The target is tRNA(Phe) 7-((3-amino-3-carboxypropyl)-4-demethylwyosine(37)-N(4))-methyltransferase from a Candidatus Pacearchaeota archaeon, or possibly one domain of it. Its site spans a helix near the N-terminus, several strands and the adjoining loops, and the starting design is a 63-residue minibinder. Every structure here, and every gain, loss or tie, is computed rather than measured.

Target sequence: MYNFDNSKKSILGKEDKSSIGEVDSRIVGLCDVVNGRDDMFTTSSCSGRVVLIRDSDKKESGLFLFRSHELISFEELKREIERVAGEVSSGMVMFKQEPCLLVVSCKDDGVMDWLFGIARNNGWKKSGVLGGKKRLVELMSSGSLEFPVAKDGRVLVDDSFLKVVVERANRNLVRSWERIGGLKGMIEG

Starting binder sequence: RYYMTEEQLFSYFYFLVMRPSIFRFILDGEFYEVDLDKLFEDEVKELFEKIKDSWDNLDYIFT

In silico complex, binder last:
């Protein structure tokens, strides 16, 4: 029942400039290059992000306490941690910084293997072939941070730690954007 | 044809929901657009229940 050309046309044809959803400007160029080919299209994209999230043993859902796709400042991060610590009186609050992600549906196995190979050679080292009838390839760079910042309403971290965190997280985000540019060039080239 | 249990599928869906800002899909000929930045816990579960039986054939994009 699955038809690659119909699926691509259907979903991309419905993606107009709606009032909700800002396009992630740092990855849109790569997405355009991928989607412009006849043999692949993107099914998920993110240029990288910083979040504060409640730690949960259950995988059913999470509560987003703060989410950003931009570089952060120390002042902003401190303010957001203090705010969410006051809101989450029980349990753990985690800081996460995630790298870029691109999931691509490929028309055939050869395209899938090719894309996986060039991404791996261009620094997307956390990539994997998901396969299936949609021939999904999950491309993801390395360079992440994850640790608790508050517990039971109490902030666990001080200013000097947060300043280091901001420096490292922003460096990792910029590195993800460089990986995006690199992969875009490899697919064009 | 199945590759994942419902639990495994929910875990993967959760992974996809947690990163992008928008989830767009076509279900039964209708186009849906969900702002993931505004999603509450119960709404993630409701969304999964809505699409889980169709997932293998679902036309979707996360951005």

All swaps are in the binder, and each candidate is built from the best design so far.

## Candidate 1: D59N/Y60L

In the binder's third strand, D59 hydrogen-bonds to target S7 and Y60 rests on target T43. Would D59N/Y60L likely compromise the binder's hold?

Result: Yes, the predicted hold is far weaker. No reliable pose emerges, so the new contacts are unknown. Losing the charge or the aromatic ring may be responsible. The starting design stays.

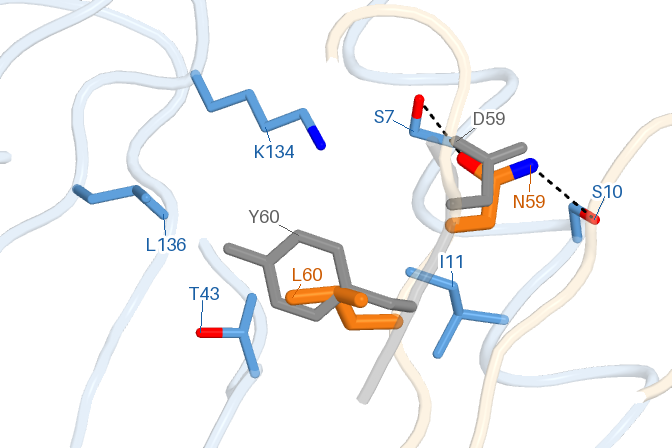
D59N/Y60L near target S7, T43 and K134, with old side chains in gray, new ones in orange and target residues in blue. The close-ups each come from a single predicted structure, whose polar contacts are dashed; only those that persist from model to model count as bonds in the text.

## Candidate 2: M4L

Binder M4 lies in a loop and has no lasting contact with the target. Is M4L an improvement for predicted binding?

Result: No, it is a step backward and is dropped. The complex cannot be modelled with confidence, and the contacts offer no explanation.

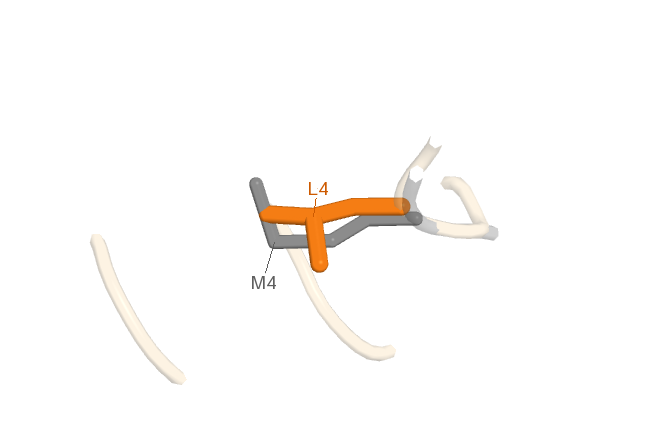
M4L laid onto the earlier design's pose, with no target residue close enough to be drawn.

## Candidate 3: Y3W/D59Y

Binder Y3 is a loop residue without a steady partner, while D59 hydrogen-bonds to target S7. Would Y3W/D59Y be expected to raise or lower binding?

Result: Lower it, most likely by a lot, and the pose is uncertain. Both candidates that replace D59 fare badly, hinting that a small acid suits this spot, though neither changes it alone. The starting design stays.

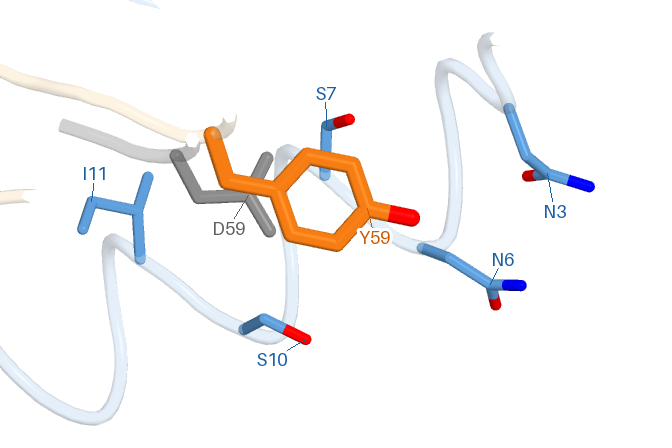
D59Y beside target N6, S7 and S10.

## Candidate 4: F15I/R19H

In the binder's first helix, F15 lies against target L101 and E138. Binder R19 touches target C46, R49 and L101 and forms a salt bridge with E98, though R49 shares its charge. Would F15I/R19H likely compromise the hold?

Result: Yes, it probably loosens it. I15 has no steady contact, and H19 touches target C46, E98 and L101 without the salt bridge. Binder M18 gains target K96, but the shorter side chains seem to give up more than that returns. Neither swap is kept.

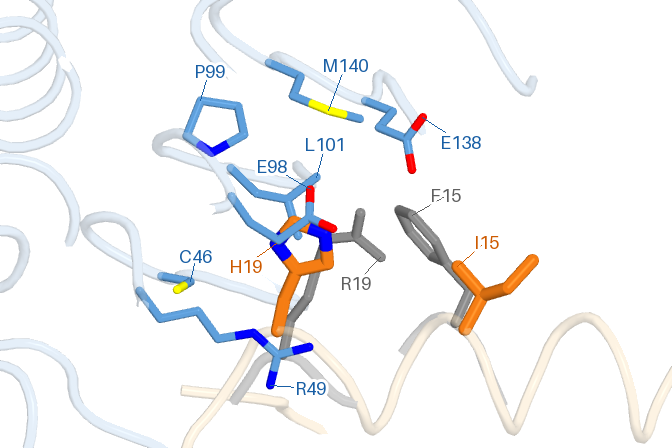
F15I/R19H among target C46, R49, E98, L101 and E138.

## Candidate 5: T63K

T63, the binder's last residue, only grazes target E15 and S45. Is T63K an improvement for predicted binding?

Result: No, it is a large step backward, with no trustworthy pose. Lysine might seem a natural partner for target E15, and the faint original contacts do not explain the drop. T63 stays.

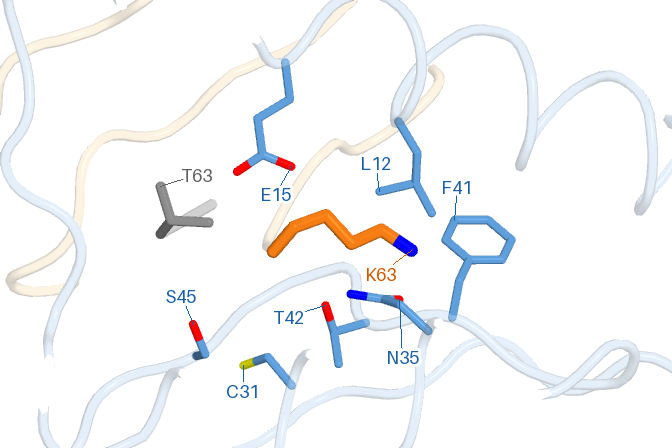
T63K laid onto the earlier design's pose, near target E15, T42 and S45.

## Candidate 6: P20M/I22T

Binder P20, in the loop after the first helix, makes a backbone hydrogen bond to target R67. I22, in the first strand, contacts target I20. Would P20M/I22T be expected to raise or lower binding?

Result: Raise it, most likely by a wide margin. M20 lies across target S44, S45 and C46, and T22 still meets I20. Binder Y14, V17 and M18 pick up target K59, while some contacts go, including binder R24's salt bridge with target E15. The long, flexible methionine plausibly fills space that proline cannot reach, but the swaps share the credit. This becomes the best design so far.

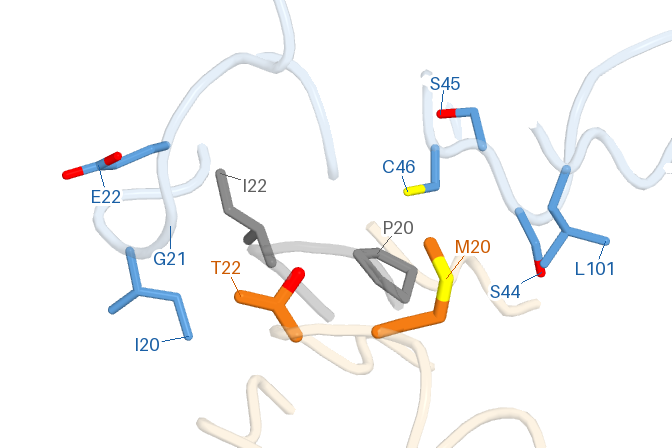
P20M/I22T against target I20, S44, S45 and C46.

## Candidate 7: R19L/I26N

Binder R19 now has a hydrogen bond to the backbone of target P99 as well as its E98 salt bridge. In the first strand, I26 nestles against target S10, I11 and K14. Would R19L/I26N likely compromise the hold?

Result: Yes, severely, in the prediction. L19 still touches target E98 and L101 but loses the salt bridge and the P99 bond. N26 trades its packing for a hydrogen bond to target S10. Either loss could matter, and as with histidine at 19, the missing positive charge is a suspect. Both swaps are dropped.

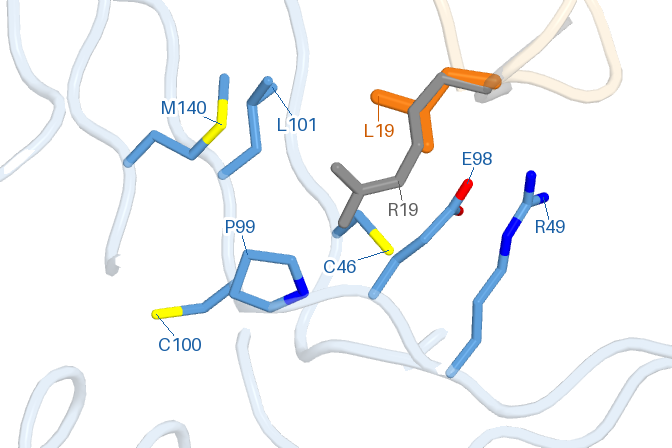
R19L near target C46, R49, E98, P99 and L101.

## Candidate 8: D37E

Binder D37, in a loop, forms a salt bridge with target R67. Is D37E an improvement for predicted binding?

Result: No, it is on par. The longer acid keeps the bridge and leans on R67, while hydrogen bonds from binder Y14 to target K59 and binder S21 to target R67 disappear. These changes may cancel out. D37 stays.

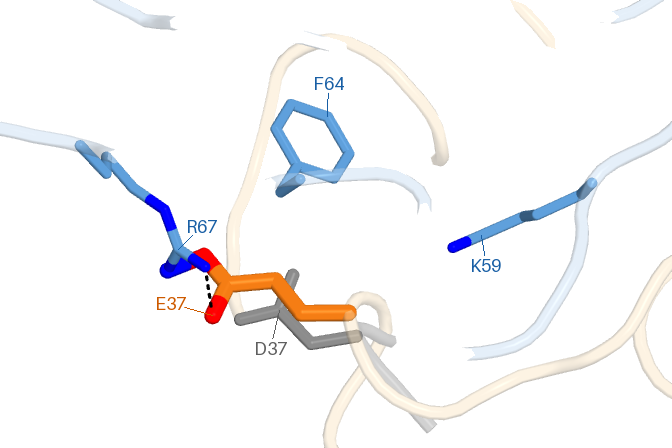
D37E beside target K59, F64 and R67.

## Candidate 9: I61T

Binder I61, in the third strand, sits against target I11, E15 and T43. Would I61T be expected to raise or lower binding?

Result: Raise it, most likely. T61 gives up target I11 but still touches E15 and T43, and now hydrogen-bonds to E15. Binder R24 regains its salt bridge with that glutamate, and binder E33 bonds to target S19. Threonine retains a branched shape suited to strands while offering the acid a hydroxyl, which probably explains the gain. The best design so far now includes I61T.

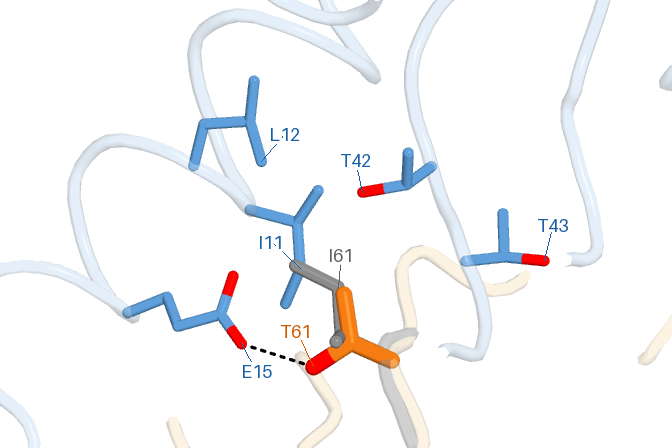
I61T among target I11, E15 and T43.

## Candidate 10: F62Y

Binder F62, in the third strand, pairs its backbone with those of target T43 and S45 and rests on S44. Would F62Y likely compromise the hold?

Result: Yes, the modelled hold weakens. Y62 keeps target T43 and S44 but loses the S45 pairing, and the binder's first helix sheds contacts despite new hydrogen bonds from D37 and D59. The added hydroxyl may nudge the strand out of place. F62 stays.

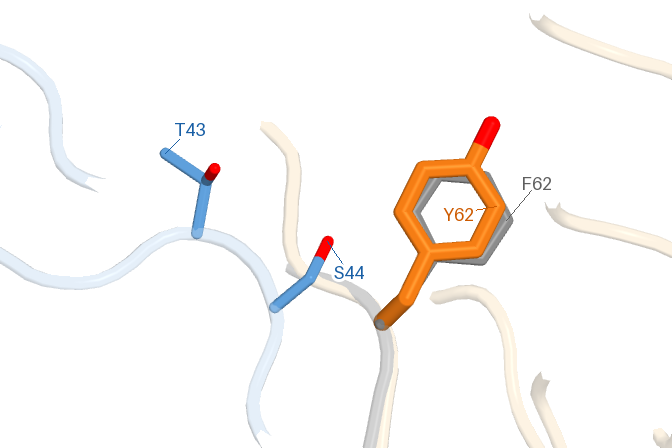
F62Y next to target T43 and S44.

## Candidate 11: L36V/F62I

Binder L36, in a loop, makes a backbone hydrogen bond to target K59, and F62 lies along target T43 to S45. Is L36V/F62I an improvement for predicted binding?

Result: No, it is a long way behind. V36 has no steady contact, and I62 retains only the pairing with target T43. A hydrophobic side chain may not be enough at 62 without phenylalanine's shape, although L36V could also be responsible. Neither is kept.

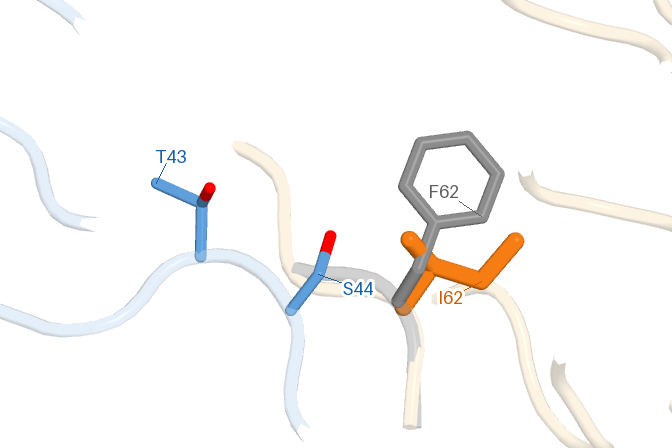
F62I next to target T43 and S44.

## Candidate 12: L39Q/Y60N

The backbone of binder L39, another loop residue, hydrogen-bonds to target K59, while Y60 lies against target T43 and K134. Would L39Q/Y60N be expected to raise or lower binding?

Result: Lower it sharply, most likely. Q39 and N60 only brush those partners, and binder R24 and E33 lose contacts along target S18 to I20. As with leucine at 60, losing the broad ring may hurt, but neither swap is tested alone. Both are dropped.

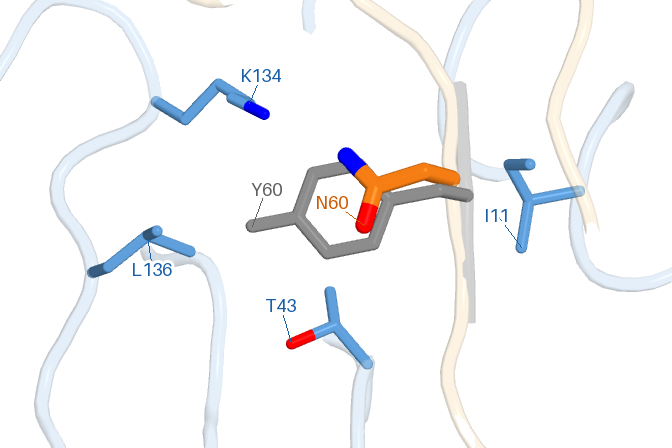
Y60N near target I11, T43 and K134.

## Candidate 13: N57D

Binder N57, in the loop before the third strand, touches target Y2. Would N57D likely compromise the hold?

Result: Unlikely; the predicted hold stays about the same. D57 hydrogen-bonds to the backbone of target Y2 and forms a salt bridge with K133. The bridge may only repay the cost of drawing those charges away from water. N57 stays.

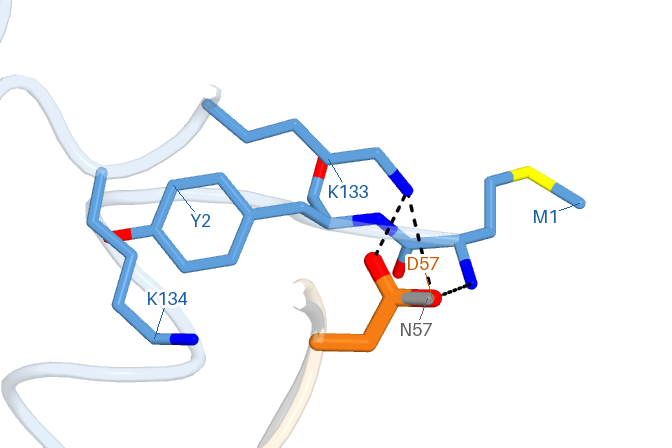
N57D near target Y2, K133 and K134.

## Candidate 14: F40Y/F62H

Binder F40, in a loop, rests on target E60 and S61, and F62 pairs with target T43 and S45. Is F40Y/F62H an improvement for predicted binding?

Result: No, it falls far behind, and the binder adopts a different pose. H62 now meets target D38, and Y40 just grazes target K17. Like tyrosine and isoleucine, histidine may fail to seat the strand, though F40Y could contribute. Neither swap is kept.

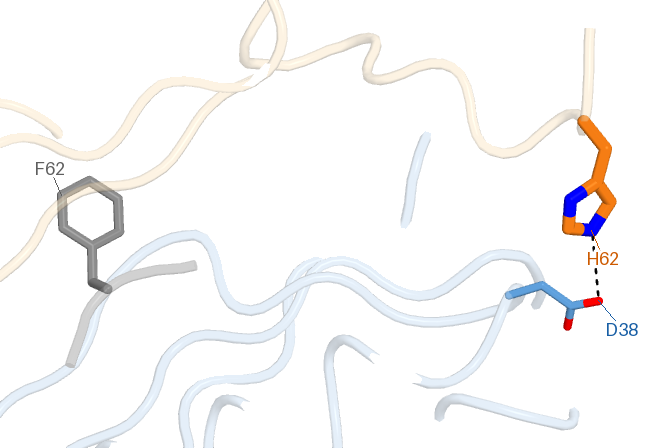
F62H near target D38, with the old binder laid onto the new pose.

## Candidate 15: E7D/F40N

Binder E7, in the first helix, has no steady target contact, while F40 rests on target E60 and S61. Would E7D/F40N be expected to raise or lower binding?

Result: Raise it, most likely. D7 also lacks a partner, and N40 only skims target K59 to S61. Binder D37 loses its salt bridge with target R67 but gains backbone hydrogen bonds to K59 and G62. Binder Y14 gains packing on target K59, while F15 and M18 lose L101 and F64. A smaller residue at 40 may let the loops settle together, though the swaps' effects cannot be separated. Both are kept.

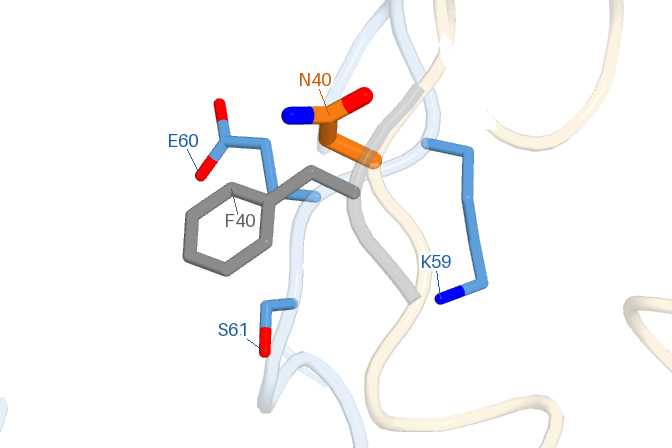
F40N beside target K59, E60 and S61.

## What the target wants

The best design overall carries E7D/P20M/I22T/F40N/I61T. It has a confidently modelled interface and is predicted to bind far better than the start.

Final binder sequence: RYYMTEDQLFSYFYFLVMRMSTFRFILDGEFYEVDLDKLNEDEVKELFEKIKDSWDNLDYTFT

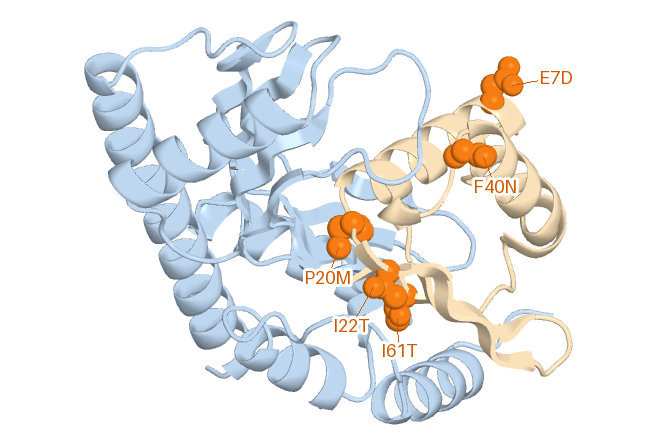
The whole final complex, with the target in pale blue, the binder in pale orange and side chains that differ from the start as orange spheres.

The predictions favor a binder whose third strand pairs with target T43 and S45. The clearest preferences, each from a lone swap, are phenylalanine over tyrosine at binder 62, threonine over isoleucine at 61, facing target E15, and threonine over lysine at 63. Paired swaps also suggest keeping a small acid at 59 for target S7 and an aromatic ring at 60 for target T43 and K134.

Elsewhere, again on paired evidence, they favor arginine at binder 19 for target E98, methionine at 20 over target S45 and C46 together with threonine at 22, and a hydrophobic residue at 26 against the target's helix. The binder loop from 36 to 39 meets target K59 to G62 largely through its backbone, and does well with asparagine at 40 when position 7 is aspartate.

The changes to avoid are replacing binder F62, stripping the charge or ring from 19, 59 or 60, and assuming that a residue with little contact, such as M4 or T63, is free to vary. A longer acid at 37 or an added salt bridge at 57 brings no predicted gain.